The nanobody covers a patch of LptC built mostly from neighbouring β-strands: greasy side chains, a few polar ones, and exposed strand backbone that can pair with another strand. The target is the lipopolysaccharide export system protein LptC from Saccharospirillum, part of the machinery that carries lipopolysaccharide to the outer membrane.

Target, LptC: MAIWSRRLLWAAALGVLAWVIWWQPVDRERLTTDRLDLPENPPDLYIQQLNQTRFDETGQPVMRTRADTLAYYEADEESLITEPVVNLLNDDPNRSDWRIVSRTATLYNNGDTLFEQDVVVREQTNDMPSVLETEWLKVEQDGAFATTPRPVKLTQGPQIATGVGMDAVLAGDDPVITLKSEVAIRYEADSP

Starting binder, a nanobody: EVQLVESGGGLVQAGGSLRLSCAASGSFFRDGSTRWYRQAPGKQRELVASIFSGGITIYVDSVKGRFTISRDNAENTLYLQMNSLKPEDTAVYYCWDLVDDDRYKEYWGQGTQVTVSS

Folding the sequences together gives this model.
């Protein structure tokens, strides 16, 4: 007797899921055919107004991504992202969250992300936030490592560090930064 | 008068390790702009490492993975752990601090000699 009532519950749940899936295909078709200005190499998946949250294995949010568009190309297994805003979240109250913005980003199949054009990485704190600026930044190893061959500028309050090329190890408690060449650190005392 | 005093230098064989210390009197190491520099004979003084108040550490490429800068605020001491030393690390090592008084003065230690033999 209890078994047949459980089968009815599962049948109803499957019916609701099928109805939800069936309801949405019409909107997807209209979106892809009528309102997209597809380039000569159209994507296999196209998302507008991306808003995504990634969680770790304990269920804590570790990253939130917003973007204007995401275009996935199955042949390359790459996604092209426009106007990304990436928030790197930290559950440790002694560590800051970080925000990465740029004009574009490429998400590779191994999870690496390349940010390009007006790249700004900003510490989310009210007290003299650290700000990194560059034109090219690749984030690897699930966010544990970042690198660029391009000029970089790191600021915190009146302190400025510059160099050409940078590696950043982000896995530990505090970032460890290596500047590769043309390294200068200065203090701008006349910049109140 | 003693302001910043380096110690821990010496002669070591290539591949060896040294730990430099920079002890300060007074209100040194208060901000996040404390640094180690070095000067090899006949060369300009160059940055080796810096540590910010938030704990961010910055290194030049030539010491990446081999040197570690750290700070003990309770003992008012700056450290440089140098591992896998090479003959090209031979230099006088200086600690540096920017003291936030009425003028933001730079202060240098006297230097400690590090010599790495092959």
């Amino acid at each position: 007797m209890a078994i047949w009532s459980r089968r009815l519950l599962w049948a109803a749940a499957l019916g609701v899921l099928a109805w939800v899936i069936w309801w949405q295909p019409v909107d997807r078709e209209r979106l892809t055919t009528d309102r997209l200005d597809l380039p000569e190499n159209p994507p296999d998946l196209y998302i507008q107004q991306l808003n995504q949250t990634r969680f770790d294995e304990t269920g804590q949010p570790v990253m939130r991504t917003r973007a204007d568009t995401l275009a996935y190309y199955e042949a390359d297994e790459e996604s092209l992202i426009t106007e990304p805003v990436v928030n790197l979240l930290n559950d440790d109250p002694n560590r800051s969250d970080w925000r990465i913005v740029s004009r574009t980003a490429t998400l590779y199949n191994n999870g690496d992300t390349l940010f390009e054009q007006d790249v700004v990485v900003r510490e989310q704190t009210n007290d003299m936030p650290s700000v990194l600026e560059t034109e090219w930044l690749k984030v690897e190893q699930d966010g544990a490592f970042a690198t660029t061959p391009r000029p970089v500028k790191l600021t915190q309050g009146p302190q400025i560090a510059t160099g050409v090329g940078m590696d950043a190890v982000l896995a530990g408690d505090d970032p460890v930064i290596t500047l590769k060449s043309e390294v200068a650190i200065r203090y701008e005392a006349d910049s109140p | 008068e003693v302001q910043l005093v380096e110690s821990g230098g010496g002669l070591v064989q290539a591949g060896g390790s040294l730990r430099l210390s920079c002890a300060a009197s007074g209100s040194f190491f208060r901000d996040g702009s404390t640094r180690w520099y070095r000067q090899a004979p006949g060369k300009q003084r160059e940055l080796v490492a810096s540590i910010f108040s938030g704990g961010i550490t910055i290194y030049v490429d030539s010491v990446k993975g081999r040197f570690t800068i750290s700070r003990d605020n309770a003992e008012n001491t700056l450290y440089l752990q140098m591992n896998s030393l090479k003959p090209e690390d031979t230099a006088v090592y200086y600690c540096w601090d920017l003291v936030d008084d009425d003028r933001y003065k730079e202060y240098w230690g006297q230097g400690t000699q590090v010599t790495v033999s092959s």

Residues were numbered sequentially along each chain shown, not by an antibody scheme. Both the structures and the outcomes below were computed, with each predicted complex judged at its interface; nothing was measured.

In the starting model, the binder's CDR2 lay along the target strand from Pro175 to Leu179. Binder residues Thr57, Tyr59 and Asp61 paired with it backbone to backbone, while Phe52, Ile56 and Ile58 supplied greasy contacts. Ser33 in CDR1 hydrogen-bonded to target Gln159, and Arg35 lay against target Ile185. In CDR3, Leu98 and Tyr104 both rested on target Tyr187. At the edge, framework Lys64 formed a salt bridge with target Asp167.

## T57S

The first swap shortened Thr57, a CDR2 residue whose backbone paired with target Pro175 and Ile177. With T57S introduced into the binder, binding was predicted to stay about the same, so the starting design was kept. Ser57 held the same backbone pairing. The likely reason is that Ser is a small, polar residue much like Thr, and the contacts here came from the backbone.

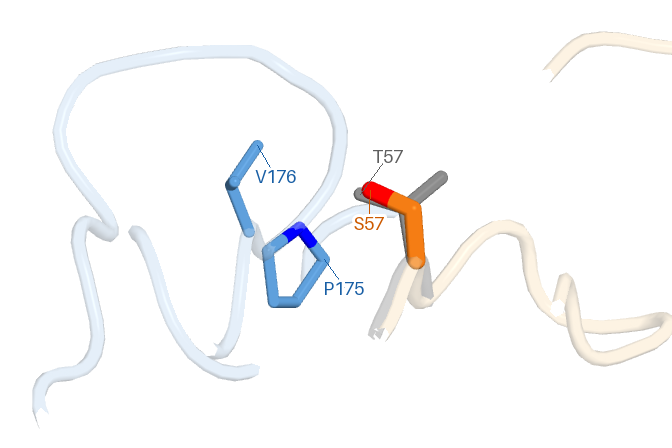
Close-up of T57S, with the old side chain in gray, the new one in orange, and target residues Pro175 and Val176 in blue. In every panel, a dashed line is a polar contact in that particular model; the description keeps to bonds found in a majority of the models.

## Y59I

Tyr59, also in CDR2, packed against target Val176 while its backbone paired with Ile177 and Leu179. This swap replaced the aromatic ring with a branched aliphatic chain. For mutant Y59I, predicted target affinity versus the best design so far was similar, and the swap was not carried forward. Ile59 touched Val176 and Thr178 and kept both backbone pairings. Nearby, binder Ser53 gained a hydrogen bond to Gln159, and Ile58 reached Ile177. One greasy side chain probably stood in for another.

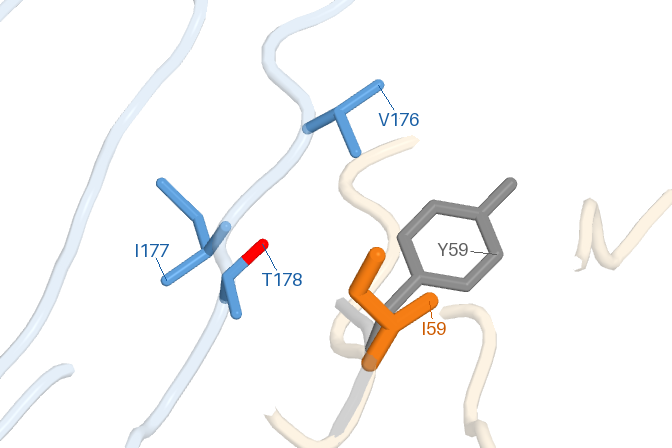
Close-up of Y59I beside target residues Val176, Ile177 and Thr178.

## Y104N

Tyr104 sat in CDR3 with its ring against target Tyr187. The swap put a small, polar Asn there. With Y104N on the binder, predicted binding was up versus the best design so far, and the mutant became the new best. Yet Asn104 had no lasting contact with the target, so the contacts do not explain the gain. They suggest only that the Tyr104 ring was dispensable.

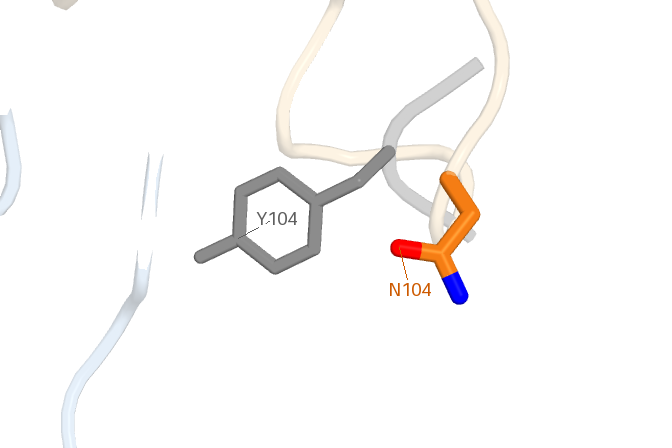
Close-up of Y104N, with the old binder laid onto the new pose and no target residue close enough to be drawn.

## G32S/F52V/L98Y

Three swaps came together. Gly32 in CDR1 lay only loosely near target Gln159 and Tyr187. Phe52 in CDR2 packed on Gln156, Gln159 and Ile185, and Leu98 in CDR3 packed on Tyr187. The triple mutant was predicted to lose a great deal of affinity, and the best design so far stood. The model did not settle on a reliable placement, so there are no new contacts to read. Trading Phe52 for the much smaller Val may have left a gap, but the three effects cannot be separated.

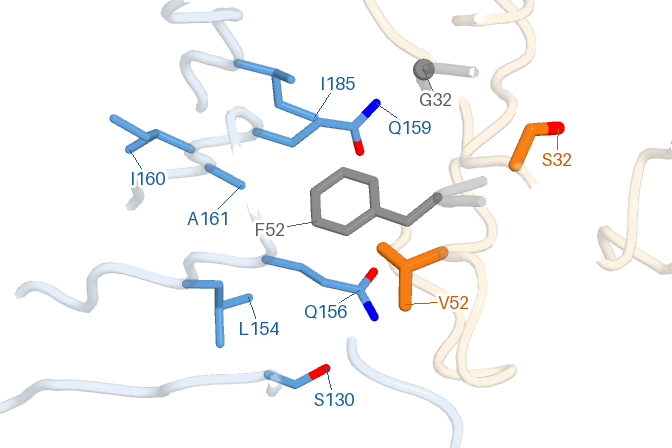
Close-up of F52V and G32S, with target residues Ser130, Leu154, Gln156, Gln159, Ile160, Ala161 and Ile185.

## I56L

Ile56 in CDR2 packed on target Leu154 and Pro175. The swap to Leu kept the size and greasiness and changed only the branching. Against the target, the I56L form was predicted to perform on a par with the best design so far, which was retained. Leu56 rested on Pro175 and Ile177. Next door, Thr57 exchanged its backbone pairing with Pro175 for a side-chain hydrogen bond to that residue's backbone. The near-identical character of Ile and Leu probably accounts for the small effect.

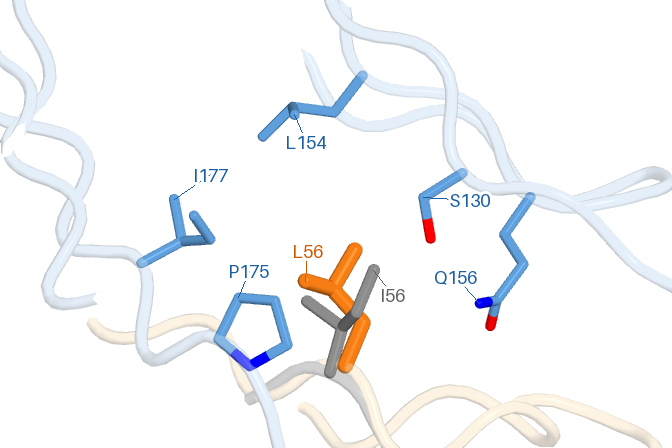
Close-up of I56L, with target residues Ser130, Leu154, Gln156, Pro175 and Ile177.

## I58W

Ile58, at the centre of the CDR2 strand, packed on target Leu154, Leu179 and Ile185. The swap brought in Trp, greasy but far larger. Introduced into the binder, I58W gave a predicted affinity that was severely compromised, and it was dropped. No dependable arrangement of the complex emerged. A plausible reason is size: the space that held Ile may not have had room for an indole ring.

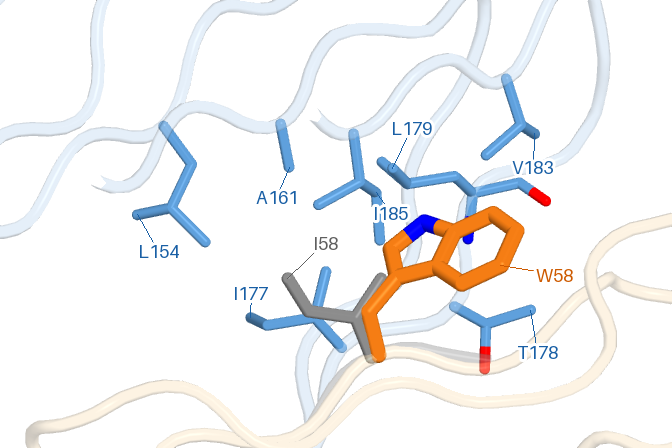
Close-up of I58W laid onto the earlier design's pose, with target residues Leu154, Ala161, Ile177, Thr178, Leu179, Val183 and Ile185.

## G32L/S33D/I56L

This mutant changed two neighbours in CDR1 and returned to a CDR2 position. Gly32 was only loosely near Gln159 and Tyr187. Ser33 packed on Gln159 and hydrogen-bonded to it through its backbone, and Ile56 packed on Leu154 and Pro175. With all three swaps introduced, binding to the target was predicted to improve greatly, and the mutant became the new best. Leu32 packed on Tyr187 and took up a backbone hydrogen bond to Gln159, while Asp33 still packed on Gln159. Leu56 made only light contact, near Gln156 and Ile177, and Thr57 lost its backbone pairing with Pro175. Asn104 now rested on Tyr187. Since I56L alone had changed little, the gain probably depended on the CDR1 pair, though neither swap was tested singly.

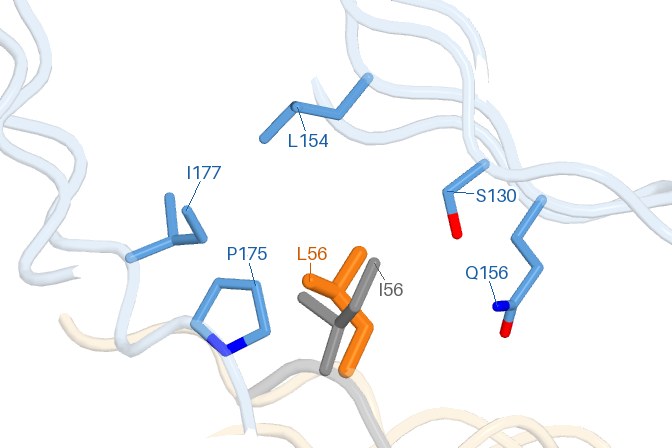
Close-up of I56L within the triple mutant, with target residues Ser130, Leu154, Gln156, Pro175 and Ile177.

## S53D/I58K/N104Y

Again three swaps arrived at once. Ser53 in CDR2 lay lightly near target Met128, Gln156 and Gln159. Ile58 packed on Leu179, and Asn104 packed on Tyr187. For this mutant, predicted target affinity versus the best design so far was far lower, and none of the swaps was kept. The complex had no trustworthy pose. Placing a charged Lys where Ile58 had met greasy Leu179 is a likely contributor, but the other two swaps cannot be cleared.

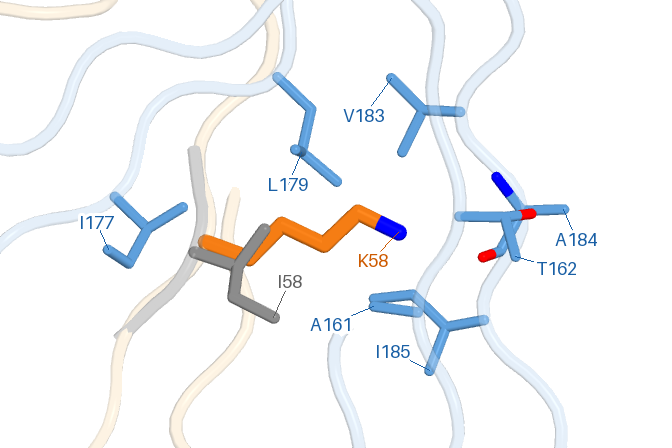
Close-up of I58K laid onto the earlier design's pose, with target residues Ala161, Thr162, Ile177, Leu179, Val183, Ala184 and Ile185.

## L32P

Leu32, recently added in CDR1, packed on Tyr187 and hydrogen-bonded to Gln159 through its backbone. The swap put a rigid Pro in its place. With L32P on the binder, predicted binding was flat versus the best design so far, which kept Leu32. Pro32 had only a light touch on Gln159, and Asn104 came away from Tyr187. The loss of these contacts without a penalty suggests that they contributed little.

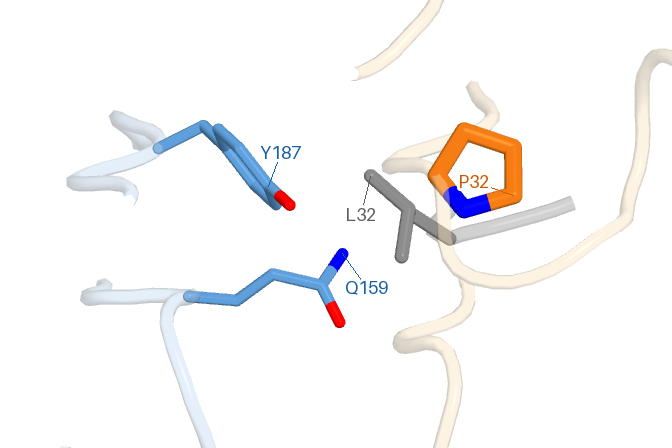
Close-up of L32P beside target residues Gln159 and Tyr187.

## D31F

Asp31, one step earlier in CDR1, had no lasting contact with the target. The swap exchanged its negative charge for an aromatic ring. The D31F mutant was predicted to gain affinity for the target, and it became the new best. Phe31 did not settle against the target either. Elsewhere, Asp33 gained a hydrogen bond to Gln159 and Asn104 lost its contact with Tyr187. The direct contacts at position 31 do not explain the improvement, so its cause stays open.

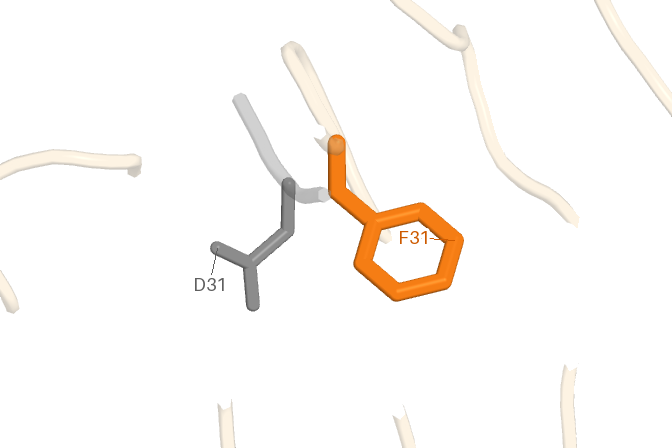
Close-up of D31F, where no target residue is close enough to be drawn.

## Y59G

This swap returned to Tyr59, which packed on Val176 and paired through its backbone with Ile177 and Leu179. Gly removed the side chain altogether. Against the target, the Y59G form was predicted to perform on a par with the best design so far, which was unchanged. Both backbone pairings survived. Leu32 gained a backbone hydrogen bond to Gln159, while Asp33 no longer packed on that residue. It seems that the backbone, not the ring, mattered at this position.

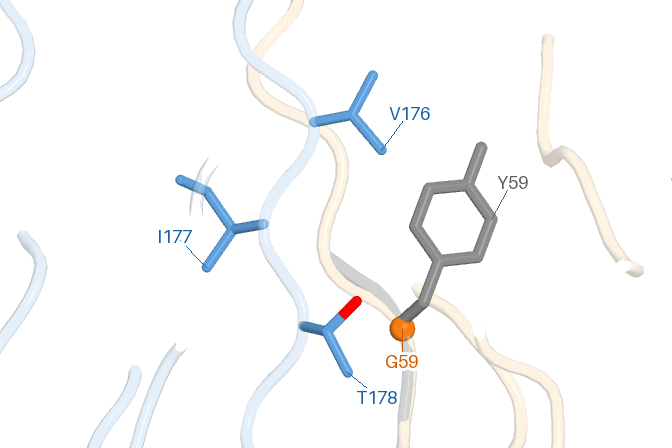
Close-up of Y59G beside target residues Val176, Ile177 and Thr178.

## R35S

Arg35, in CDR1, packed on Ile185 and used its side chain to hydrogen-bond to that residue's backbone. Ser is much shorter and uncharged. Introduced into the binder, R35S gave a predicted affinity that was compromised, and Arg35 stayed. Ser35 had no lasting contact with the target. Phe52 picked up Ile160, but Leu32 left Tyr187, Ser53 lost its backbone hydrogen bond to Gln159, and Lys64 stopped packing on Asp167. Most likely Ser was simply too short to replace Arg's reach.

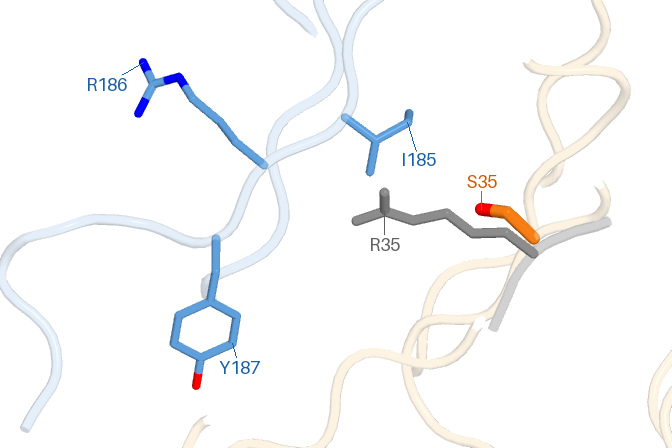
Close-up of R35S beside target residues Ile185, Arg186 and Tyr187.

## F52I/S53G/G54Y

Three consecutive CDR2 residues changed together. Phe52 packed on Gln156, Gln159 and Ile185. Ser53 hydrogen-bonded to Gln159 through both backbone and side chain, and Gly54 hydrogen-bonded to Gln156 through its backbone. With these swaps introduced, binding to the target was predicted to weaken greatly, so the best design so far was kept. Ile52 touched only Gln159. Gly53 made backbone hydrogen bonds to Gln156 and Gln159, and Tyr54 added one to Asp127 while keeping Gln156. Leu32, Asp33 and Gly55 each lost a contact. The smaller greasy surface at position 52 may have contributed, but the swaps were not separated.

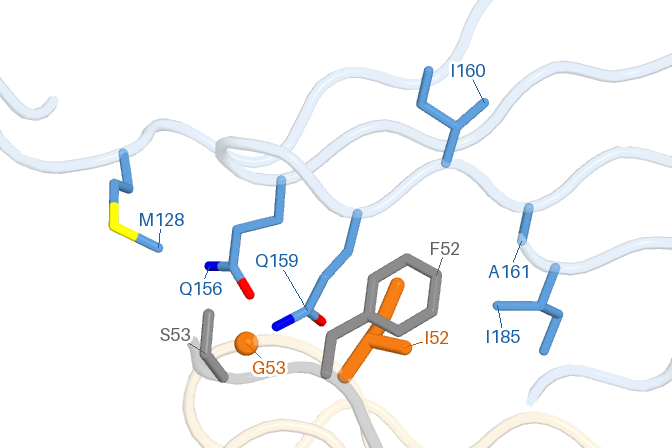
Close-up of F52I and S53G, with target residues Met128, Gln156, Gln159, Ile160, Ala161 and Ile185.

## T57M

By now Thr57 hydrogen-bonded through its side chain to the backbone of Pro175 and paired backbone to backbone with Ile177. The swap gave it a longer, greasy side chain. For mutant T57M, predicted target affinity versus the best design so far was similar, and Thr57 remained. Met57 paired through its backbone with both Pro175 and Ile177, and Ile58 also reached Ile177. The restored backbone pairing may have made up for the lost side-chain hydrogen bond.

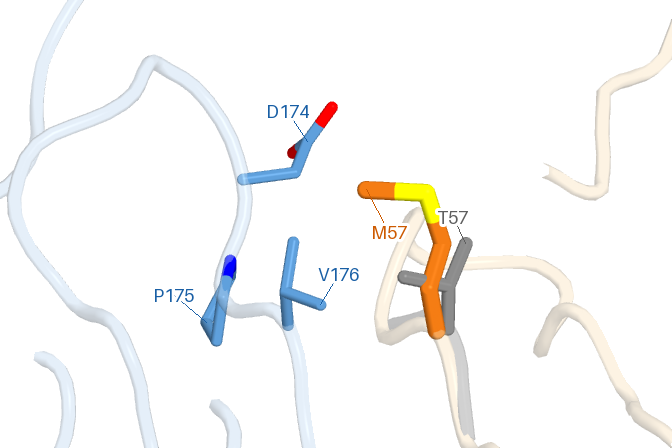
Close-up of T57M beside target residues Asp174, Pro175 and Val176.

## G54R

Gly54, in CDR2, hydrogen-bonded to Gln156 through its backbone. Arg added length and positive charge near acidic target residues. With G54R on the binder, predicted binding was flat versus the best design so far, and the swap was not adopted. This was despite salt bridges to Glu123 and Asp127, a side-chain hydrogen bond to the backbone of Asp127 and Met128, and packing on Asp127, Met128 and Gln156. The backbone bond to Gln156 also held. The cost of stripping water from charged groups may have offset the new attractions.

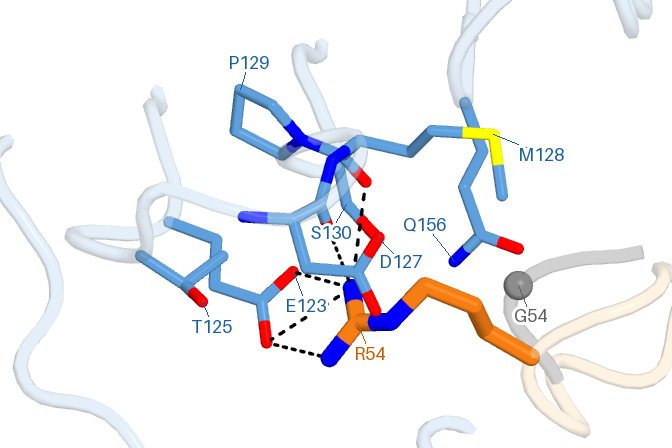
Close-up of G54R, with target residues Glu123, Thr125, Asp127, Met128, Pro129, Ser130 and Gln156.

## The final design and what this target wants

The overall best was the D31F mutant, which also carried Leu32, Asp33, Leu56 and Asn104. It was predicted to bind far better than the starting design.

Final binder: EVQLVESGGGLVQAGGSLRLSCAASGSFFRFLDTRWYRQAPGKQRELVASIFSGGLTIYVDSVKGRFTISRDNAENTLYLQMNSLKPEDTAVYYCWDLVDDDRNKEYWGQGTQVTVSS

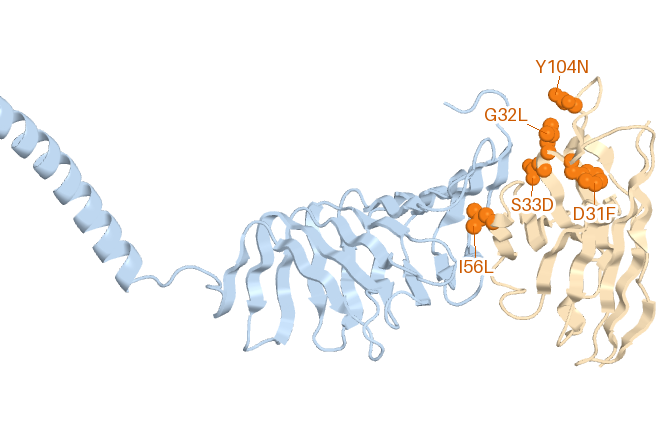
The whole final complex, with the target in pale blue, the binder in pale orange, and the side chains that differ from the start as orange spheres.

The predictions favor a binder whose CDR2 backbone pairs with the target strand from Pro175 to Leu179. Side chains at binder positions 57 and 59 can then vary widely: Thr, Ser and Met were equivalent at 57, as were Tyr, Ile and Gly at 59. Position 56 accepted either Ile or Leu.

Position 58 looks far less forgiving. It favors a mid-sized greasy residue such as Ile facing Leu179. Trp there was strongly disfavored, and Lys appeared in a mutant that failed, though not alone. Position 35 wants a long side chain that can reach Ile185 and hydrogen-bond to its backbone, as Arg does; Ser is best avoided. Phe52 is worth keeping for its broad contact with Gln156, Gln159 and Ile185, with the caution that Val and Ile were tried there only alongside other swaps.

In CDR1, the pairing of Leu32 with Asp33 near Gln159 is favored as part of a combination. Leu32 itself could become Pro at no predicted cost, and Asp33 was never isolated. Phe was preferred to Asp at position 31, and Asn to Tyr at 104, for reasons the contacts do not reveal. Lys64, opposite Asp167, was never varied, so its salt bridge is a sensible feature to keep, not a proven need.

The broader lesson is that more contacts did not guarantee a better prediction. Arg54 added several and gained nothing, while Asn104 gave up a ring contact and came out ahead.